# Side-chain recognition between a nanobody and a helix-turn-helix protein

The target was a helix-turn-helix protein from Micromonosporaceae.

Target sequence: MDSTAITSAEDAPVPASVWTVERIRALGAVTDVATVGEIFGLSRNSAYELARGNRLPVPVLRIGSRYRVSVAAILTALGVPTEHPAPPPPAT

Starting nanobody (VHH), numbered sequentially along the chain: EVQLLESGGGEVQPGGSLRLSCAASGFIFSLYIMSWYRQAPGKQREWVSEINVFGNTSYAESVKGRFTISRDNAKNTLYLQMSSLRAEDTAVYYCAKTSLLPGGGRYLHWGQGTLVTVKP

A model of the two together, with the target as the first chain:
């Protein structure tokens, strides 16, 4: 019966709470813009639109025909400690 | 253009309370780490509190239990609820947005600050 429900969650965004630090680290060194979108609670279309406009909170590298994003940058942008943050520089 | 505008500062007696607000614009607020810093006269600017994209919070030891950071992503607003204020909390309080450089370094965008004075 439900085998015809090909993409029951196709139009539903993946909640950001589904992504744990462990799962993000398991992506390896780099990932794509669609995965960044899932982590930050964006739809696929929104994530790519923001990538094209340089409005994502992580740098996006274009390598050939693919967008690539550093997993380390994702963790830093989320505020997940892999190292304790450096003290902020003093105001001058 | 990133804009951060703090408000809610003022004079208060020791033991009093204030709530600071920071209105944000020019970026998608919900996607960024936000923080509060403060600078007392003659001292270096120091970190006070941070709230990450998931809503997890952290605090400088000097303010734990007295200050609460929060964010309202629908209103693009960061808050700092300050309670049990002491004379040593007197400072200009700054809202800050954490950003990443293309090379992966971090930098902060600062607001203009709001003055909190705790009278002796």
């Amino acid at each position: 019966m439900d085998s015809t429900a090909i993409t029951s969650a196709e139009d539903a965004p993946v909640p950001a709470s589904v992504w744990t630090v462990e799962r993000i680290r398991a992506l390896g060194a780099v990932t794509d813009v669609a995965t960044v979108g899932e982590i930050f609670g964006l739809s696929r279309n929104s994530a790519y639109e923001l990538a094209r406009g340089n409005r994502l909170p992580v740098p996006v590298l274009r390598i050939g025909s693919r967008y690539r994003v550093s997993v380390a940058a994702i963790l830093t942008a989320l505020g997940v400690p892999t190292e304790h943050p450096a003290p902020p520089p003093p105001a001058t | 253009e990133v804009q951060l505008l703090e408000s809610g500062g003022g004079e208060v007696q020791p033991g009093g309370s204030l709530r600071l607000s920071c209105a944000a614009s020019g970026f998608i607020f919900s996607l960024y780490i936000m923080s509060w810093y403060r600078q007392a006269p003659g001292k270096q600017r120091e970190w006070v509190s941070e709230i990450n994209v998931f809503g997890n919070t952290s605090y400088a030891e000097s303010v734990k239990g007295r200050f609460t950071i929060s964010r309202d992503n629908a209103k693009n607003t960061l808050y700092l609820q300050m309670s049990s204020l002491r004379a040593e909390d007197t400072a200009v309080y700054y809202c800050a947005k954490t950003s990443l450089l293309p090379g992966g370094g971090r930098y902060l965008h600062w607001g203009q600050g709001t003055l909190v004075t705790v009278k002796p």

All structures and outcomes described here were computed rather than measured.

## Step 1. p.Tyr32Val

Predicted binding to the target was sharply reduced after p.Tyr32Val. In the starting nanobody, Tyr32 of CDR1 rested against Pro57 in a target loop. The valine variant could not be placed on the target with confidence, so its contacts were unknown. Aromatic rings often stack well on proline, and a short, branched side chain presumably could not supply that surface. The starting sequence remained the working design.

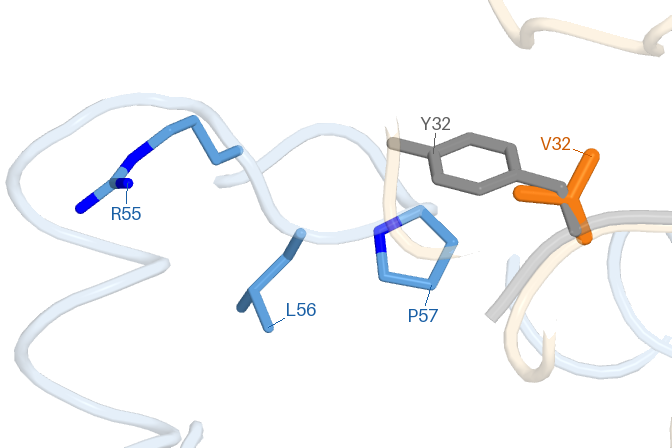
The p.Tyr32Val site, with the old side chain in gray, the new one in orange, and target Arg55, Leu56 and Pro57 in blue. The close-ups each come from a single predicted structure, whose polar contacts are dashed; the text counts only contacts that most of the models share.

## Step 2. p.Tyr32Ile

The prediction for p.Tyr32Ile was a large loss in affinity. Once again, no reliable model of the complex emerged without the binder's tyrosine against target Pro57. Isoleucine offers more nonpolar surface than valine, so hydrophobicity alone appeared insufficient at this position. Tyr32 was retained.

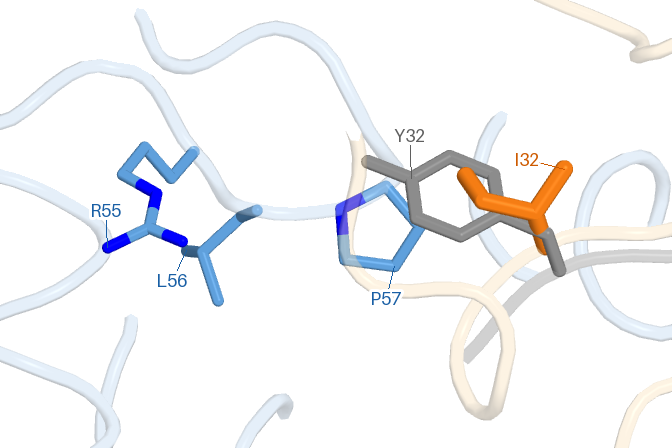
The p.Tyr32Ile site with target Arg55, Leu56 and Pro57.

## Step 3. p.Phe54Leu

In models of the complex, the p.Phe54Leu variant bound more favorably than the working design. Phe54 of CDR2 had packed against target Leu78, whereas leucine only grazed target Val21, Leu78 and Val80. The neighboring binder residue, Val53, gained a backbone-to-backbone hydrogen bond with target Leu78. The smaller side chain may have let the main chains settle together, trading some packing for a well-aligned polar contact. The mutation was carried forward.

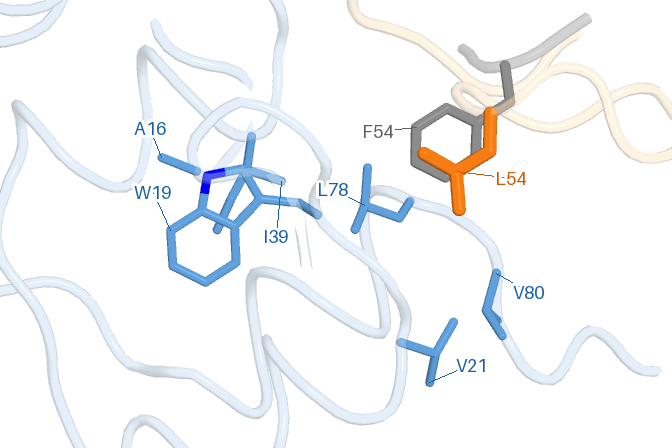
The p.Phe54Leu site among target residues including Trp19, Val21, Leu78 and Val80.

## Step 4. p.Gly26Pro + p.Glu50Val

With p.Gly26Pro + p.Glu50Val, binding was expected to increase relative to the working design. Position 26 of CDR1 had no lasting target contact as either glycine or proline. Glu50 of CDR2 had none either, but Val50 brushed target Thr82 and Glu83. Elsewhere, hydrogen bonds appeared from binder Asn52 to target Thr82 and from binder Arg106 to the backbone of target Thr76.

Valine may have helped by removing a negative charge near target Glu83, and proline may have stiffened CDR1. Neither mutation was tested alone, so the credit could not be divided. Both entered the working design.

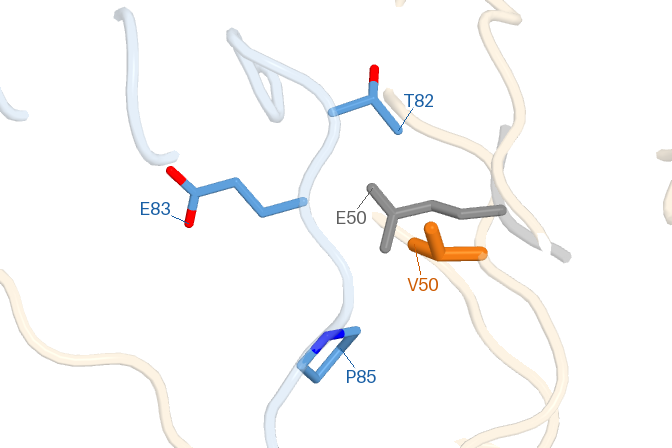
The p.Glu50Val site with target Thr82, Glu83 and Pro85.

## Step 5. p.Arg106Asn

The p.Arg106Asn variant, built from the working design, was predicted to be the weaker binder. Arg106 of CDR3 had lain against target Thr76 and hydrogen-bonded to its backbone. Asparagine kept only a glancing contact with that residue. Although its amide can donate hydrogen bonds, it probably lacked the reach to do so here. Arginine stayed.

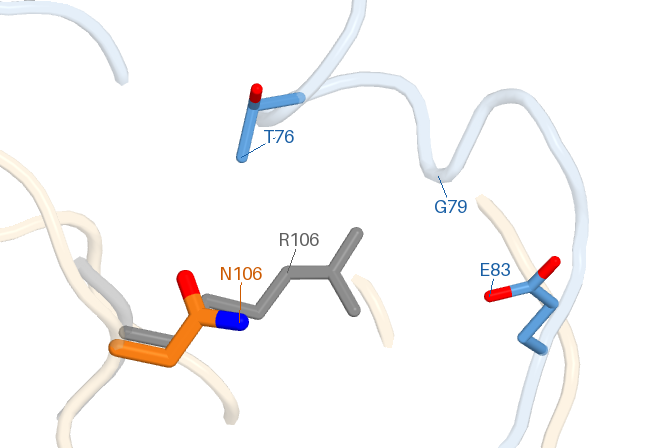
The p.Arg106Asn site with target Thr76, Gly79 and Glu83.

## Step 6. p.Asn56Ile

Computed binding was reduced after p.Asn56Ile. This CDR2 position made marginal contact with target Thr82 both before and after, so the contacts did not explain the loss. A hydrophobic side chain may simply have been a poor match for a polar edge of the interface. The mutation was dropped.

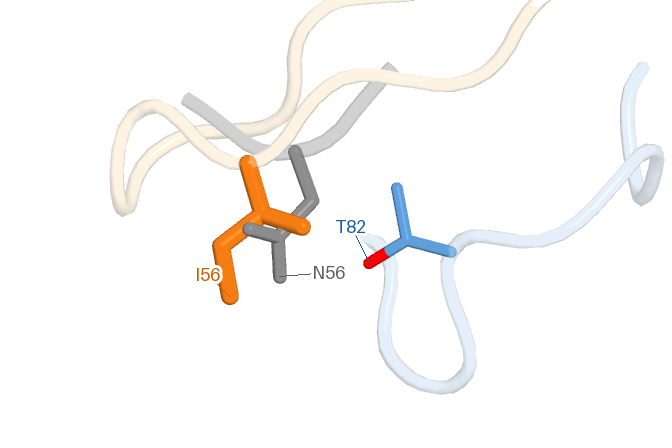
The p.Asn56Ile site with target Thr82.

## Step 7. p.Pro102Tyr

For p.Pro102Tyr, the models pointed to a loss in affinity. Pro102 of CDR3 had only skimmed target Pro59, while tyrosine packed against it and formed a hydrogen bond to target Asn54. However, binder Arg106 lost its hydrogen bond to the backbone of target Thr76. Proline restricts the main chain and may have held CDR3 in a shape worth more than the new local contacts. The working design kept Pro102.

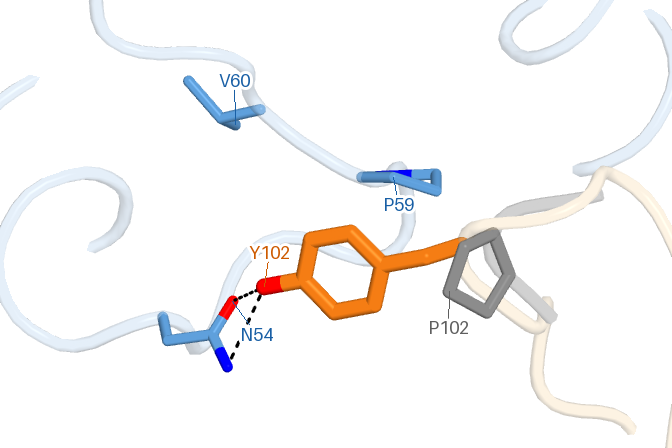
The p.Pro102Tyr site with target Asn54, Pro59 and Val60.

## Step 8. p.Ile28Phe + p.Leu31Val

In the modelled complex, the p.Ile28Phe + p.Leu31Val variant bound far less favorably than the working design. In CDR1, Ile28 had contacted target Leu50, and phenylalanine reached target Leu42 as well. Val31 met the same target residues as Leu31, namely Phe40, Leu42 and Pro57.

No partner was lost, so the contacts alone did not account for the decline. The reshaped side chains may have fitted this hydrophobic patch less snugly, but neither mutation could be singled out. Both were discarded.

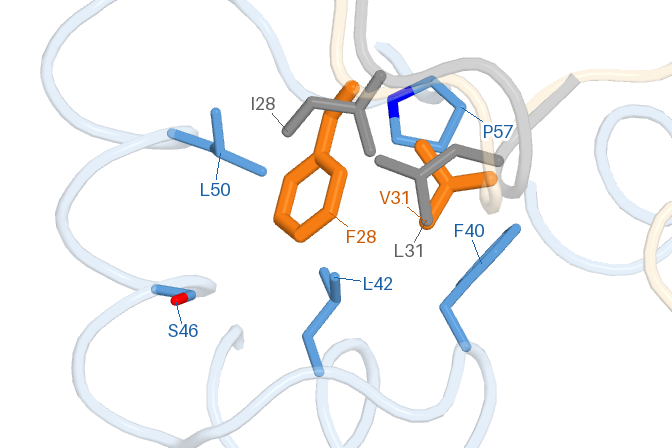
The p.Ile28Phe + p.Leu31Val sites with target Phe40, Leu42, Leu50 and Pro57.

## Step 9. p.Ile33Gly

With p.Ile33Gly, binding was expected to fall far below that of the working design. Ile33 of CDR1 had covered target Ala77, Leu78 and Gly79, where a helix gives way to a loop. Glycine scarcely reached target Ala77. Elsewhere, binder Asn52 gained a hydrogen bond to the backbone of target Leu78, and binder Leu108 and Trp110 met target Pro87 and Pro90, respectively. These additions apparently could not offset the missing hydrophobic side chain, and glycine may also have loosened the backbone. Isoleucine was retained.

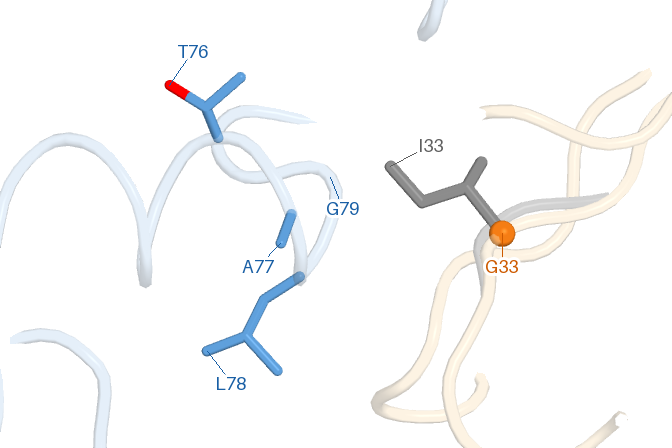
The p.Ile33Gly site with target Thr76, Ala77, Leu78 and Gly79.

## Step 10. p.Leu101Asp

Built from the working design, the p.Leu101Asp variant was predicted to be the stronger binder. Leucine and aspartate at this CDR3 position each made only faint contact with target Pro59, leaving the gain unexplained by contacts. If the side chain faced mostly toward water, a carboxylate may have suited it better than an exposed hydrocarbon. The mutation joined the working design.

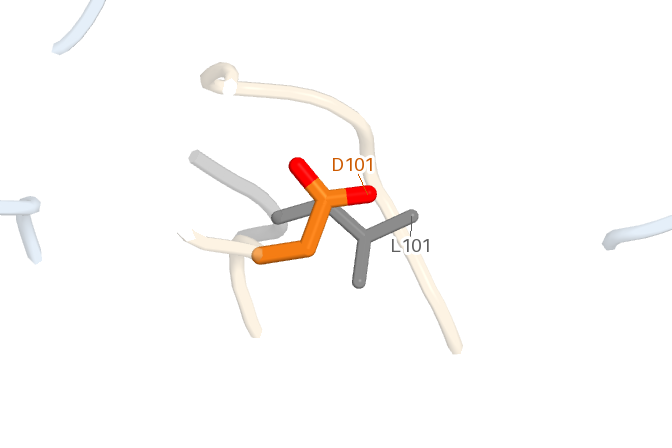
The p.Leu101Asp site, with no target residue near enough to be drawn.

## Step 11. p.Gly104Ala

Predicted binding declined after p.Gly104Ala. Gly104 of CDR3 had lightly touched target Pro59 and Thr76, whereas alanine had no persistent contact. Glycine permits tight turns and close approaches that even a methyl group can hinder, which may explain the preference. The mutation was not kept.

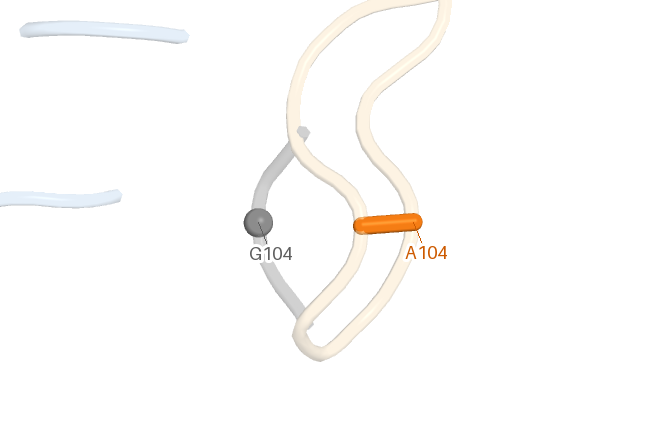
The p.Gly104Ala site, with the old binder superimposed on the new pose and no target residue near enough to be drawn.

## Step 12. p.Leu31Trp

The computed outcome for p.Leu31Trp was a large loss in affinity. Tryptophan kept the contacts of this CDR1 leucine with target Phe40, Leu42 and Pro57, and added a hydrogen bond to the Phe40 backbone. Binder Leu100 also gained contact with target Val58. Yet binder Ile28 came away from target Leu50, and binder Val53 from target Phe40. The bulky indole seemed to make its own contacts at the expense of the surrounding packing. Leu31 stayed.

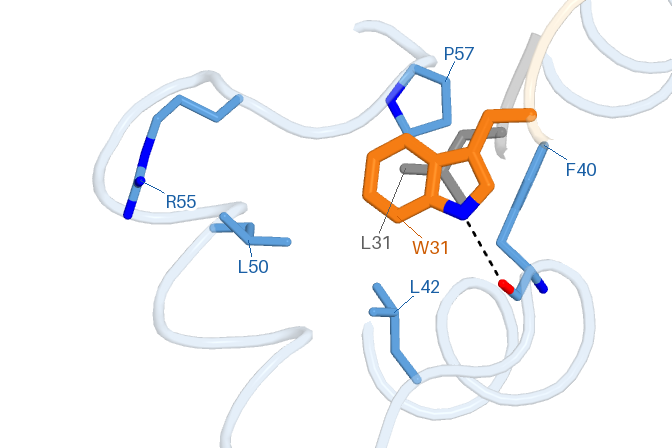
The p.Leu31Trp site with target Phe40, Leu42, Leu50 and Pro57.

## Step 13. p.Tyr107Ala

As modelled, the p.Tyr107Ala variant bound much less favorably than the working design. Neither side chain at this CDR3 position engaged the target consistently. The variant even gained packing from binder Tyr37, Leu100 and Leu108 to target Pro88, Val58 and Pro89, respectively, so the contacts offered no explanation. The tyrosine ring may have supported CDR3 from within the nanobody. It remained in the working design.

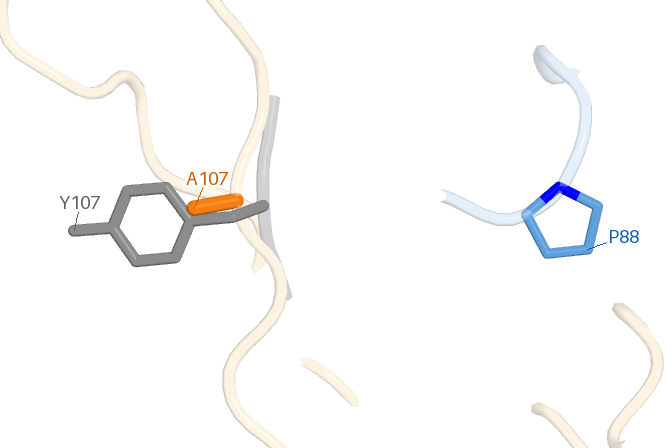
The p.Tyr107Ala site with target Pro88.

## Step 14. p.Tyr32Thr

With p.Tyr32Thr, binding was expected to decrease steeply relative to the working design. Binder Tyr32 had rested on target Pro57, and the threonine variant yielded no trustworthy binding geometry. A hydroxyl group on a short side chain was evidently not enough. Threonine, valine and isoleucine all lack a ring and branch at the beta carbon, and either feature could have mattered. Tyrosine was again retained.

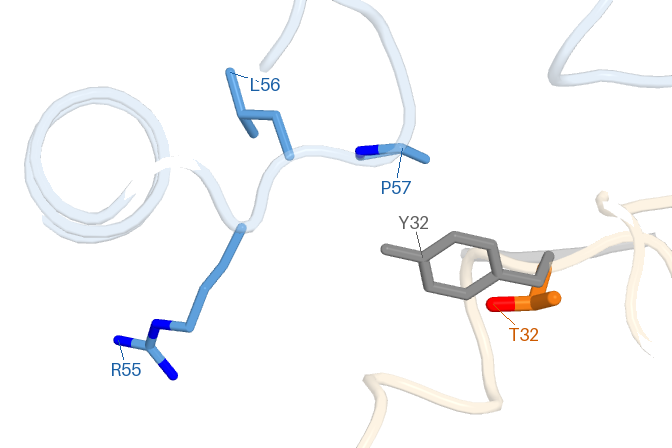
The p.Tyr32Thr site with target Arg55, Leu56 and Pro57.

## Step 15. p.Asn52Gln + p.Leu100Val

The p.Asn52Gln + p.Leu100Val variant, derived from the working design, was predicted to be by far the weaker binder. Asn52 of CDR2 had packed against target Gly79 and hydrogen-bonded to its backbone and to target Thr82. The longer glutamine merely grazed target Leu78 and Gly79. In CDR3, Val100 preserved the contacts of Leu100 with target Pro59, Ala73, Thr76 and Ala77.

Binder Ile33 also lost contact with target Gly79, and binder Val53 and Arg106 lost their hydrogen bonds to the target backbone, although the backbone of binder Gly104 gained one to target Thr76. The pattern suggested a disrupted polar network around binder position 52, but looser packing by valine could not be excluded. Neither mutation was adopted.

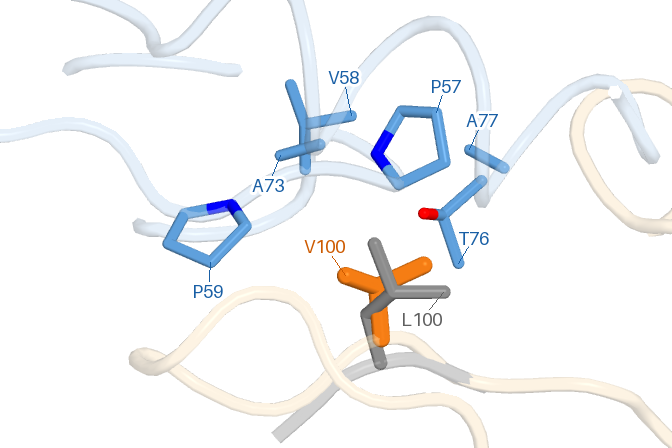
The p.Leu100Val site with target Pro59, Ala73, Thr76 and Ala77.

## Step 16. p.Ser35Leu

Modelled binding was reduced after p.Ser35Leu. Ser35 of CDR1 had sat closely against target Pro85, but the larger leucine made only slight contact, while framework Tyr37 of the binder gained contact with target Pro87. The extra bulk may have displaced this proline-rich stretch of the target. Serine was kept.

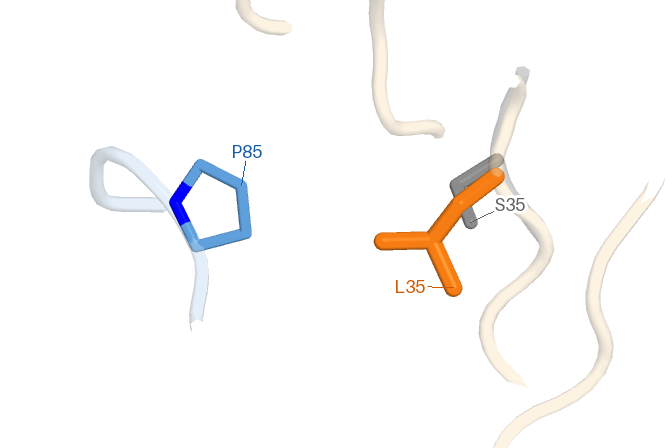
The p.Ser35Leu site with target Pro85.

## The final design

The best design of the series carried p.Gly26Pro + p.Glu50Val + p.Phe54Leu + p.Leu101Asp. It was predicted to bind far better than the starting nanobody, and its interface was modelled with confidence.

Final sequence: EVQLLESGGGEVQPGGSLRLSCAASPFIFSLYIMSWYRQAPGKQREWVSVINVLGNTSYAESVKGRFTISRDNAKNTLYLQMSSLRAEDTAVYYCAKTSLDPGGGRYLHWGQGTLVTVKP

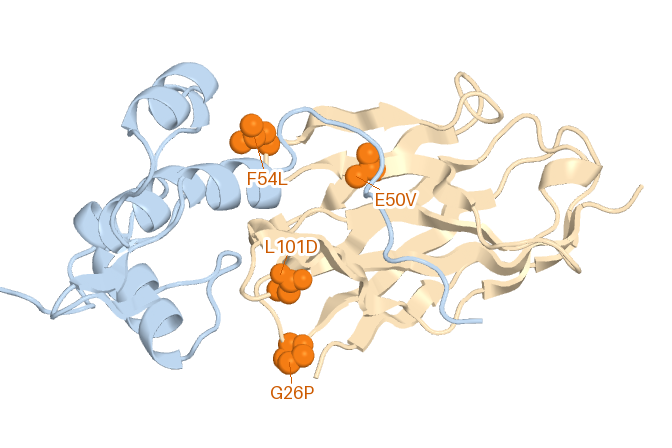
The final complex, with the target in pale blue, the binder in pale orange, and side chains that differ from the start as orange spheres.

## What the target wanted from a binder

The predictions favored closely fitted hydrophobic side chains in CDR1. Binder Ile28 met target Leu50, the medium-sized Leu31 lay against target Phe40, Leu42 and Pro57, the aromatic Tyr32 rested on target Pro57, and Ile33 covered target Ala77 through Gly79. From CDR3, Leu100 bridged target Pro59 and the helix bearing Ala73, Thr76 and Ala77.

Around the end of that helix, the models favored hydrogen bonding by groups of suitable reach: the short amide of binder Asn52 to target Gly79 and Thr82, the long binder Arg106 to the backbone of target Thr76, and the main chain of binder Val53 to target Leu78, with leucine preferred to phenylalanine at binder position 54. Farther along, target Pro85 was cradled by the binder's small Ser35 and nonpolar Trp47 and Val50.

The predictions disfavored beta-branched replacements for binder Tyr32, removal of the side chain at 33, a short amide at 106, and added bulk at 31 or 35. Among binder residues with little or no target contact, they favored polar Asn56 and Asp101 and the retention of Pro102, Gly104 and Tyr107, perhaps for the shape of CDR3. New contacts did not improve predicted binding when they came at the cost of the surrounding packing or hydrogen bonds.